A tyrosine on one of the target's helices lies against both the first and third helices of a 69-residue minibinder. The target is a tetratricopeptide repeat protein from Campylobacter, or possibly one domain of it. All structures and binding changes described here are computed predictions, not observations.

Target sequence: QKACDGGNALGCYNLGVLYAKGQGVRQDYQKAAQLYQKACDGGNALGCYNLGVLYAKGQGVRQDYQKAAQLYQKACDGGNAVGCYNLGVLYKNSQSFSTAKQYYGKACDLGLQLGCDGYRKLNERGVN

Starting binder: SDNEMALVIGAFLQEIVMNEEKIKKKGKTIEEVLDELKKEYKKLKKKGYSDKEIAQILDKKLDKLLEDN

Predicted complex (target, then binder):
Amino acid sequence: QKACDGGNALGCYNLGVLYAKGQGVRQDYQKAAQLYQKACDGGNALGCYNLGVLYAKGQGVRQDYQKAAQLYQKACDGGNAVGCYNLGVLYKNSQSFSTAKQYYGKACDLGLQLGCDGYRKLNERGVN
Amino acid sequence: SDNEMALVIGAFLQEIVMNEEKIKKKGKTIEEVLDELKKEYKKLKKKGYSDKEIAQILDKKLDKLLEDN
């Protein structure tokens, strides 16, 4: 649609959501992924996160956990608290506790209580 | 693996957080919903379901939880 023409990141993100949910258009995860990619490339953190979701679930793209993690990283860098929290969980599972604490702290600073709780639990364990 | 579960469950988290008020009105916390999804993931994994199949089942489970009915 015209809102996404010329690489407007917010417009591409919004159109991607419409295709992912089938709102006013036939649901099309492949098209949503293409639009989220454009949004993410344009700096829209939710576009990066939503594309990561599609890769994690294998919707419209072949499931790819490594790519999902990369996209969550881009989302976190762009200020998406959930992307930061998801990375915190992944680093905690890999026993990289100091890194996990840093990502939980970033999620907390961005307003996600789950991040604050994760940070606190690792701090209580003596993780620096 | 724990990382695969985290990636699948993490894909639902933004929607769960965005609907926190609706979840509270149904008598649950965000943590309880996440725990329910993790428990269901583990159960389905033990039964031999693929992560893609599990994601589809969890999508439907969450959609039903968030229905206005």

Each variant is compared with the parent sequence, the best design up to that point. Swaps are always in the binder.

Does L7F, replacing a first-helix leucine that rests against target Y65, Y72 and L90, give better affinity than the parent sequence has? Yes, predicted affinity is better, and the swap is kept. The phenylalanine retains Y65 and L90 and trades Y72 for A68 and A69, suggesting that its ring fills space above these small target residues.

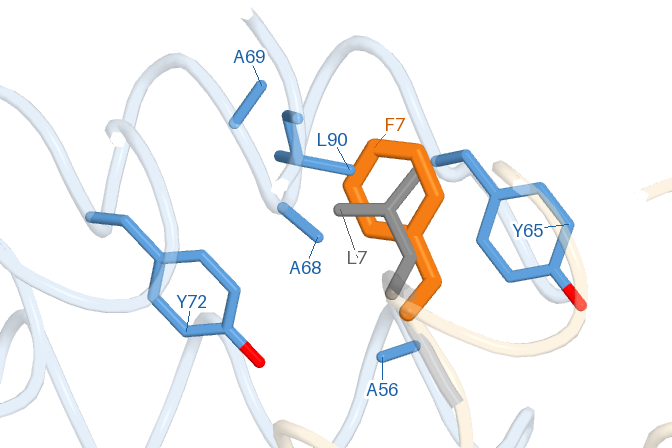
L7F near target Y65, A68, A69 and L90, with the old side chain gray, the new one orange and target residues blue. In every panel, a dashed line is a polar contact in that particular model; some don't hold up in repeat predictions, and the text doesn't count them.

Does L13S, removing a first-helix leucine that touches target V82, Y85 and L114, improve complementarity? No, modelled binding worsens. Serine hydrogen-bonds to target N86, but the nonpolar contacts disappear, as does the bond from binder Q14 to target N80. In this background, the new bond apparently cannot repay those losses.

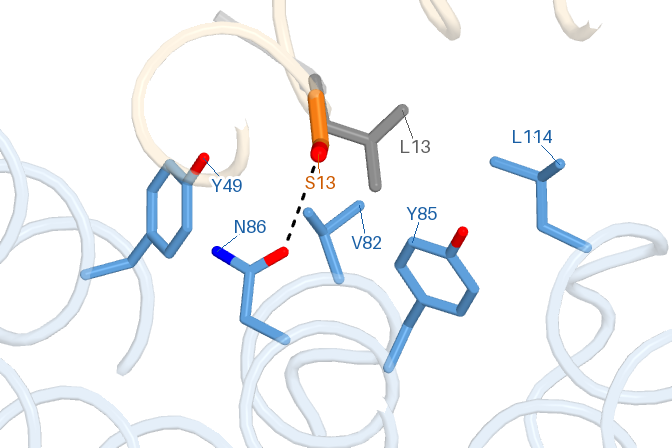
L13S with target V82, Y85, N86 and L114.

What would you anticipate from G10H, at a first-helix glycine whose backbone hydrogen-bonds to target Y49 and N86? A decline is predicted. Histidine lies against N86 and V89, but the Y49 bond is lost, perhaps because this parent sequence must shift to accommodate the ring.

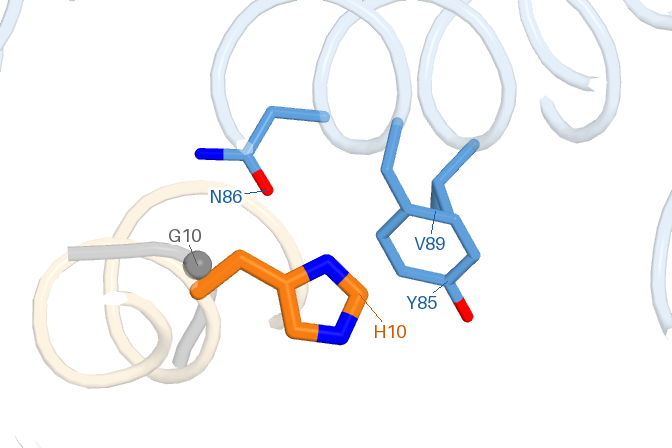
G10H with target Y85, N86 and V89.

Does affinity rise when G10H and L13S are combined with E4S and F12Y, at first-helix positions touching target Y65 and K57 respectively? Yes, computed affinity is better, and all four swaps enter the parent sequence. S4 and Y12 keep those partners, H10 meets target Y85 and V89, and S13 bonds to target N86. Two individually harmful swaps thus appear in an improvement. The small serine may make room for histidine, though no single swap can be credited.

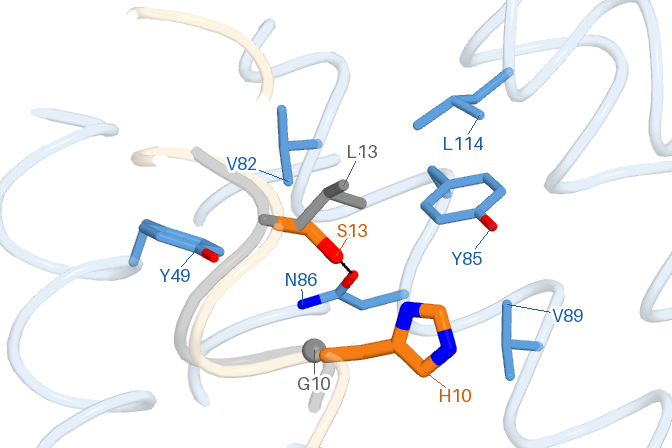
G10H and L13S with target Y85, N86 and V89.

Does V17T, at a first-helix valine resting on target L112, improve the fit? No, predicted binding worsens greatly. Threonine still reaches L112, but binder N3 loses its contacts with target L90 and N93. A hydroxyl probably suits the neighboring leucine less well than a methyl group does.

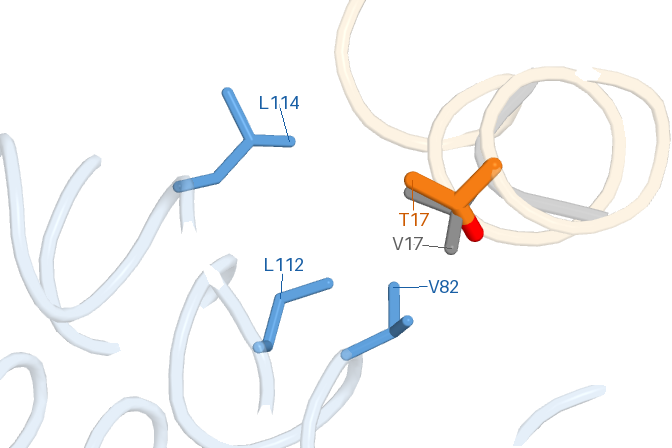
V17T with target V82, L112 and L114.

What would you expect from L34V, shortening a second-helix leucine that only grazes target Y85 and L114? Essentially no change in binding is predicted, and leucine stays. Valine makes no lasting target contact, consistent with a peripheral position.

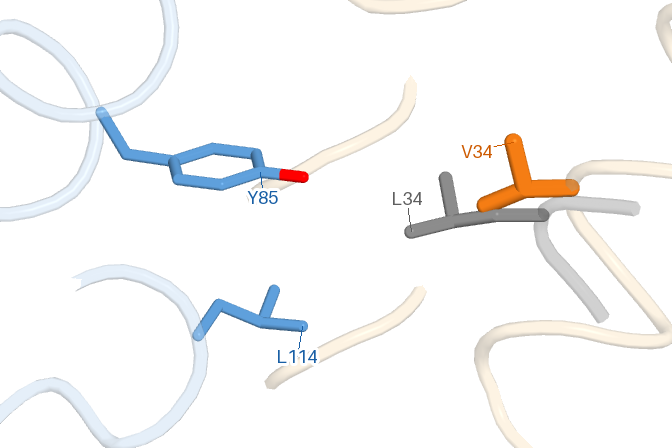
L34V with target Y85 and L114.

Do S4D and A11G give better affinity, where the first helix's serine touches target Y65 and its alanine touches V53 and K57? No, modelled affinity is far poorer. Aspartate keeps Y65, while glycine exchanges alanine's packing for a backbone bond to target Y49. Binder N3 and S13 lose hydrogen bonds. The missing methyl group may matter, but the added charge could also contribute.

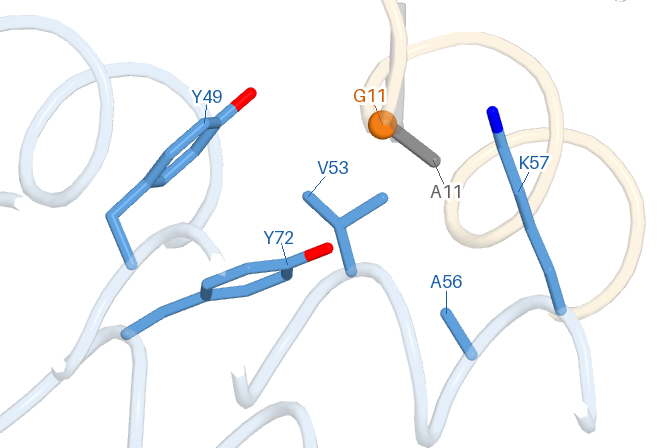
A11G with target Y49, V53 and K57.

Is complementarity improved by Y12Q, removing a ring from target K57, together with E31M, removing a second-helix negative charge near target D117? No, computed binding is much worse. The binder cannot be placed reliably, so contacts offer no explanation. Any relief of charge repulsion is apparently outweighed.

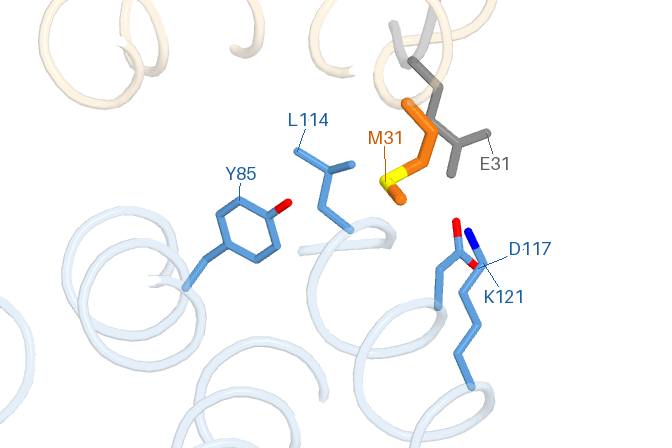
E31M with target Y85, L114, D117 and K121.

If you tried E31D, shortening that same glutamate near target D117, what would you anticipate? Predicted binding is about the same, and glutamate is retained. Aspartate no longer sits close to D117 and only brushes target L114, suggesting that the like-charge pairing costs little.

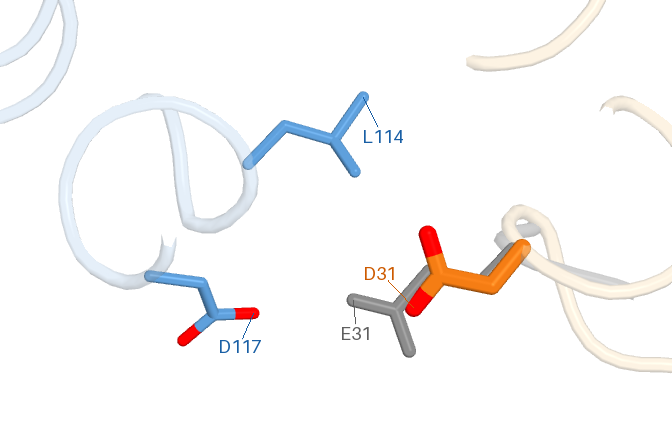
E31D with target L114 and D117.

Does A11R, at the alanine lying against target V53 and K57, give better affinity? No, affinity is predicted to be far poorer, with no dependable bound arrangement. Arginine is probably too long for this space, and it would bring a positive charge close to the lysine.

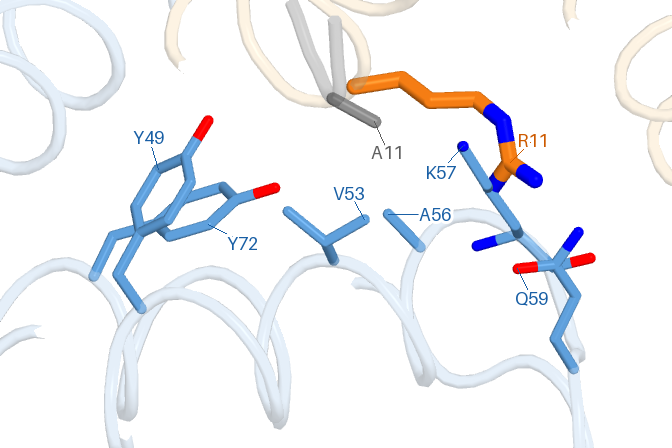
A11R laid onto the earlier design's pose, with target V53, A56 and K57.

Binder N3, early in the first helix, hydrogen-bonds to target N93, S94 and the L90 backbone, while H10 rests on Y85 and V89. Do N3I and H10F improve complementarity? No, modelled binding worsens sharply. Phenylalanine reaches target Y72, N86, V89 and L90, but isoleucine finds no stable partner and binder S13 loses its bond to N86. The lost polar contacts may outweigh the new packing.

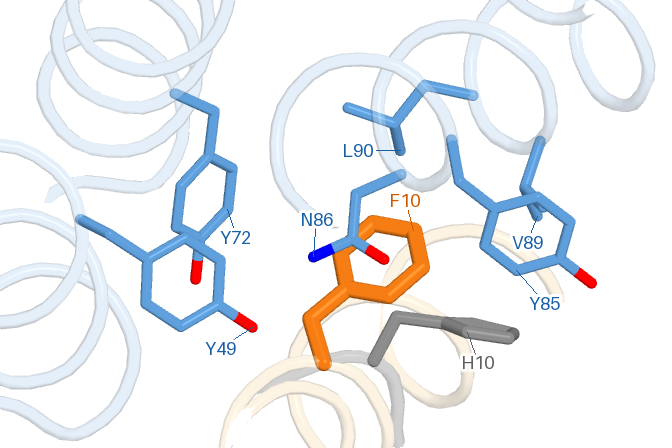
H10F with target Y72, N86, V89 and L90.

What would follow from F7R and A11F, replacing the ring against target Y65, A68, A69 and L90 and the methyl against V53 and K57? A large decline is predicted, and the binder's placement is uncertain. Plausibly, one swap puts charge into a nonpolar hollow while the other crowds a tight space.

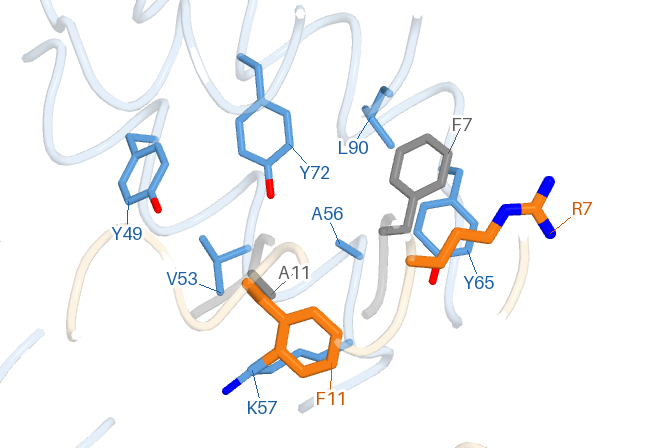
F7R and A11F with target V53, K57, Y65 and L90.

Binder Q14, on the first helix, touches target Y49 and V82 and hydrogen-bonds to N80. Does Q14M raise affinity alongside F7A, H10N and Y12F, which alter the rings facing target Y65, Y85 and K57 respectively? No, computed affinity is far poorer, and no convincing complex emerges. Losing the F7 ring is a possible cause, but the four effects cannot be separated.

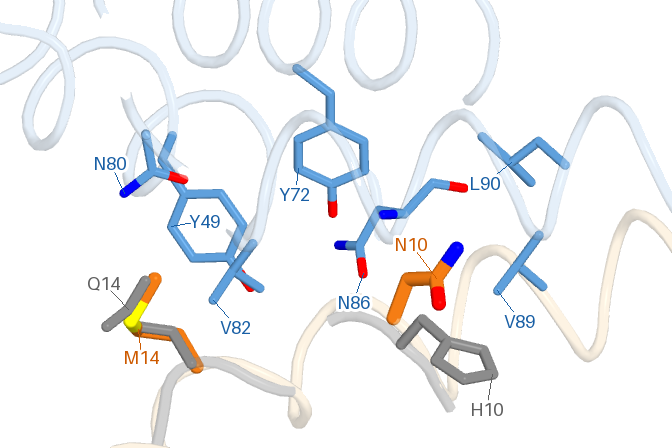
Q14M and H10N laid onto the earlier design's pose, with target Y49, N80, V82 and N86.

Do F7E, A11K, Y12F and D51V improve the fit, given that F7 lies against target Y65, third-helix D51 hydrogen-bonds to it, and A11 and Y12 touch target K57? No, predicted binding is much worse, with no trustworthy geometry to inspect. Glutamate in a nonpolar hollow and lysine beside another lysine are both likely liabilities.

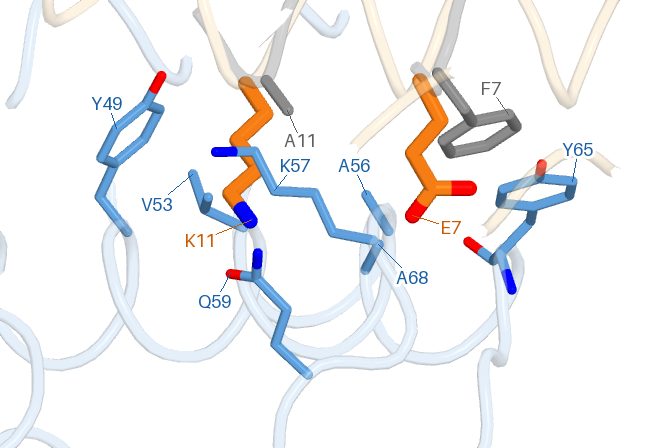
F7E and A11K laid onto the earlier design's pose, with target V53, K57, Y65 and A68.

What would you anticipate from F7Y, at the ring over target A68 and A69, plus D59N, at a third-helix aspartate that forms a salt bridge with target K57 and a hydrogen bond with target Q59? Modelled binding declines steeply. Tyrosine keeps the ring's contacts and bonds to the target Y65 backbone, while asparagine makes only a hydrogen bond to K57. Either losing the charge pair or burying a hydroxyl could be responsible.

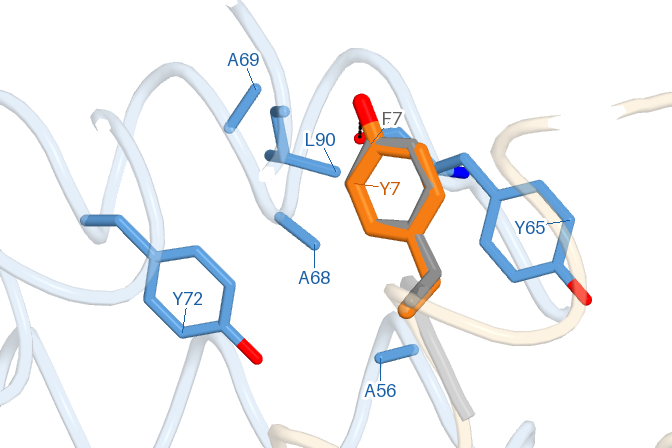
F7Y with target Y65, A68, A69 and L90.

Do Q14M and M18Q give better affinity, replacing the glutamine that meets target Y49, N80 and V82 and a first-helix methionine with no regular partner? Yes, predicted affinity is better, and both swaps are carried forward. M14 keeps the Y49 and V82 contacts without the N80 bond, and Q18 remains unengaged. A less polar side chain may suit that tyrosine and valine, although the contacts do not show which swap helps.

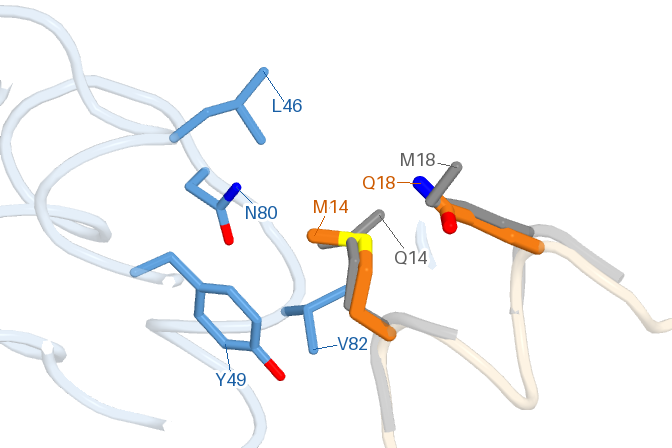
Q14M and M18Q with target L46, Y49, N80 and V82.

Is complementarity improved by F7T, H10V, S13V and D51F, replacing the rings against target A68 and Y85 and the side chains bonded to target N86 and Y65? No, computed binding worsens. On the target, T7 now touches A56 and Y65, V10 meets Y72, N86 and V89, V13 meets V82 and Y85, and F51 reaches Q63. This packing seemingly fails to replace the lost rings and hydrogen bonds.

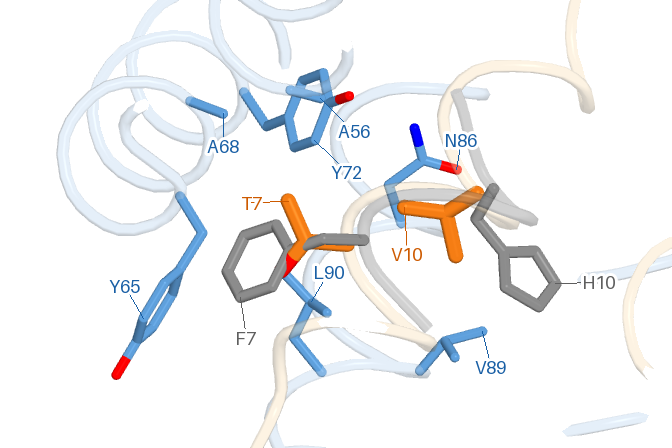
H10V and F7T with target A56, Y65, Y72, N86 and V89.

If you tried A11G alone, removing the methyl group that now rests on target K57, what would you expect? A large decline in binding is predicted. Glycine only skims target Y49, V53, K57 and Y72. This variant isolates alanine's value, which probably comes from both close packing and a stronger tendency to form a helix.

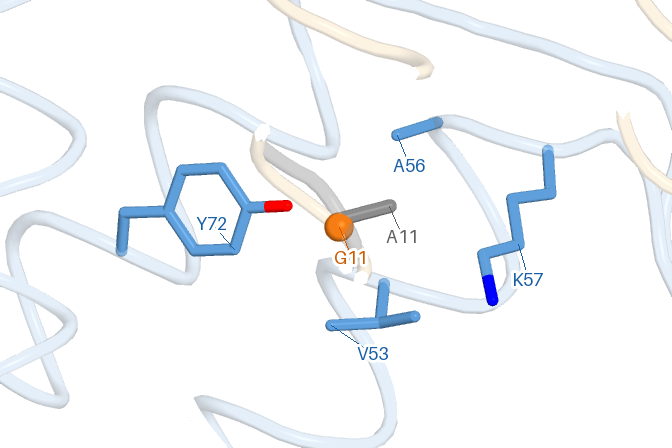
A11G with target V53, A56, K57 and Y72.

Do F7Y, Y12W, S13T and D59A give better affinity, where F7 covers target A68 and A69, S13 bonds to N86, and Y12 and D59 engage K57? No, modelled affinity is far poorer. The new rings keep their partners and threonine adds target V82 and Y85, but alanine loses the salt bridge and the bond to target Q59. Both variants containing F7Y also remove D59, so the blame remains unresolved.

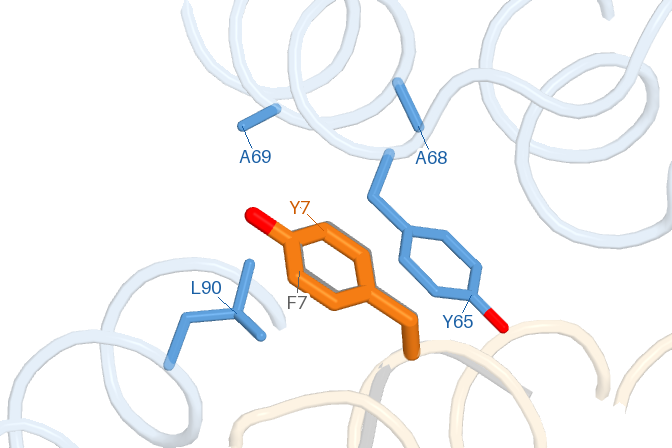
F7Y with target Y65, A68, A69 and L90.

The best design carries E4S, L7F, G10H, F12Y, L13S, Q14M and M18Q, and is predicted to bind far better than the starting binder.

Final sequence: SDNSMAFVIHAYSMEIVQNEEKIKKKGKTIEEVLDELKKEYKKLKKKGYSDKEIAQILDKKLDKLLEDN

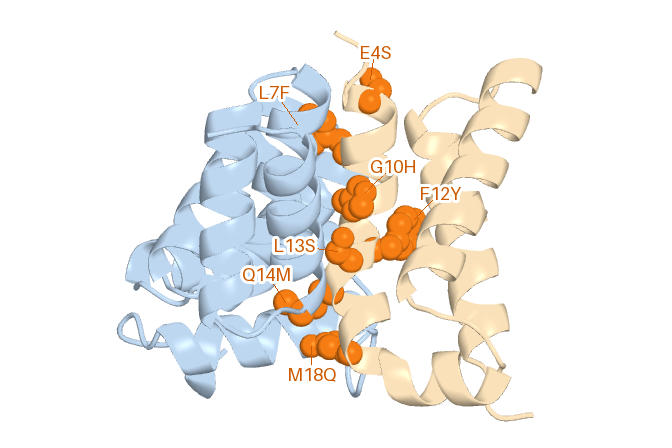
The whole final complex, with the target pale blue, the binder pale orange and side chains that differ from the start as orange spheres.

The predictions favor a binder whose first helix carries most of the interface. The clearest preferences, each supported by a single swap, are phenylalanine at position 7 against target Y65, A68, A69 and L90, alanine at 11 beside target K57, and nonpolar valine at 17 against target L112. Histidine at 10 and serine at 13, around target N86, are favored as a set with S4 and Y12, although each hurts alone. Methionine at 14, over target Y49 and V82, is favored together with Q18.

Combined swaps suggest, less firmly, keeping a hydrogen-bonding asparagine at 3 near target L90 and S94, an aromatic ring at 12 and a negative charge at 59 for target K57, and aspartate at 51 for target Y65. Second-helix positions 31 and 34 tolerate conservative changes. The predictions argue against glycine or bulky residues at 11 and threonine at 17, and probably against small or charged residues at 7.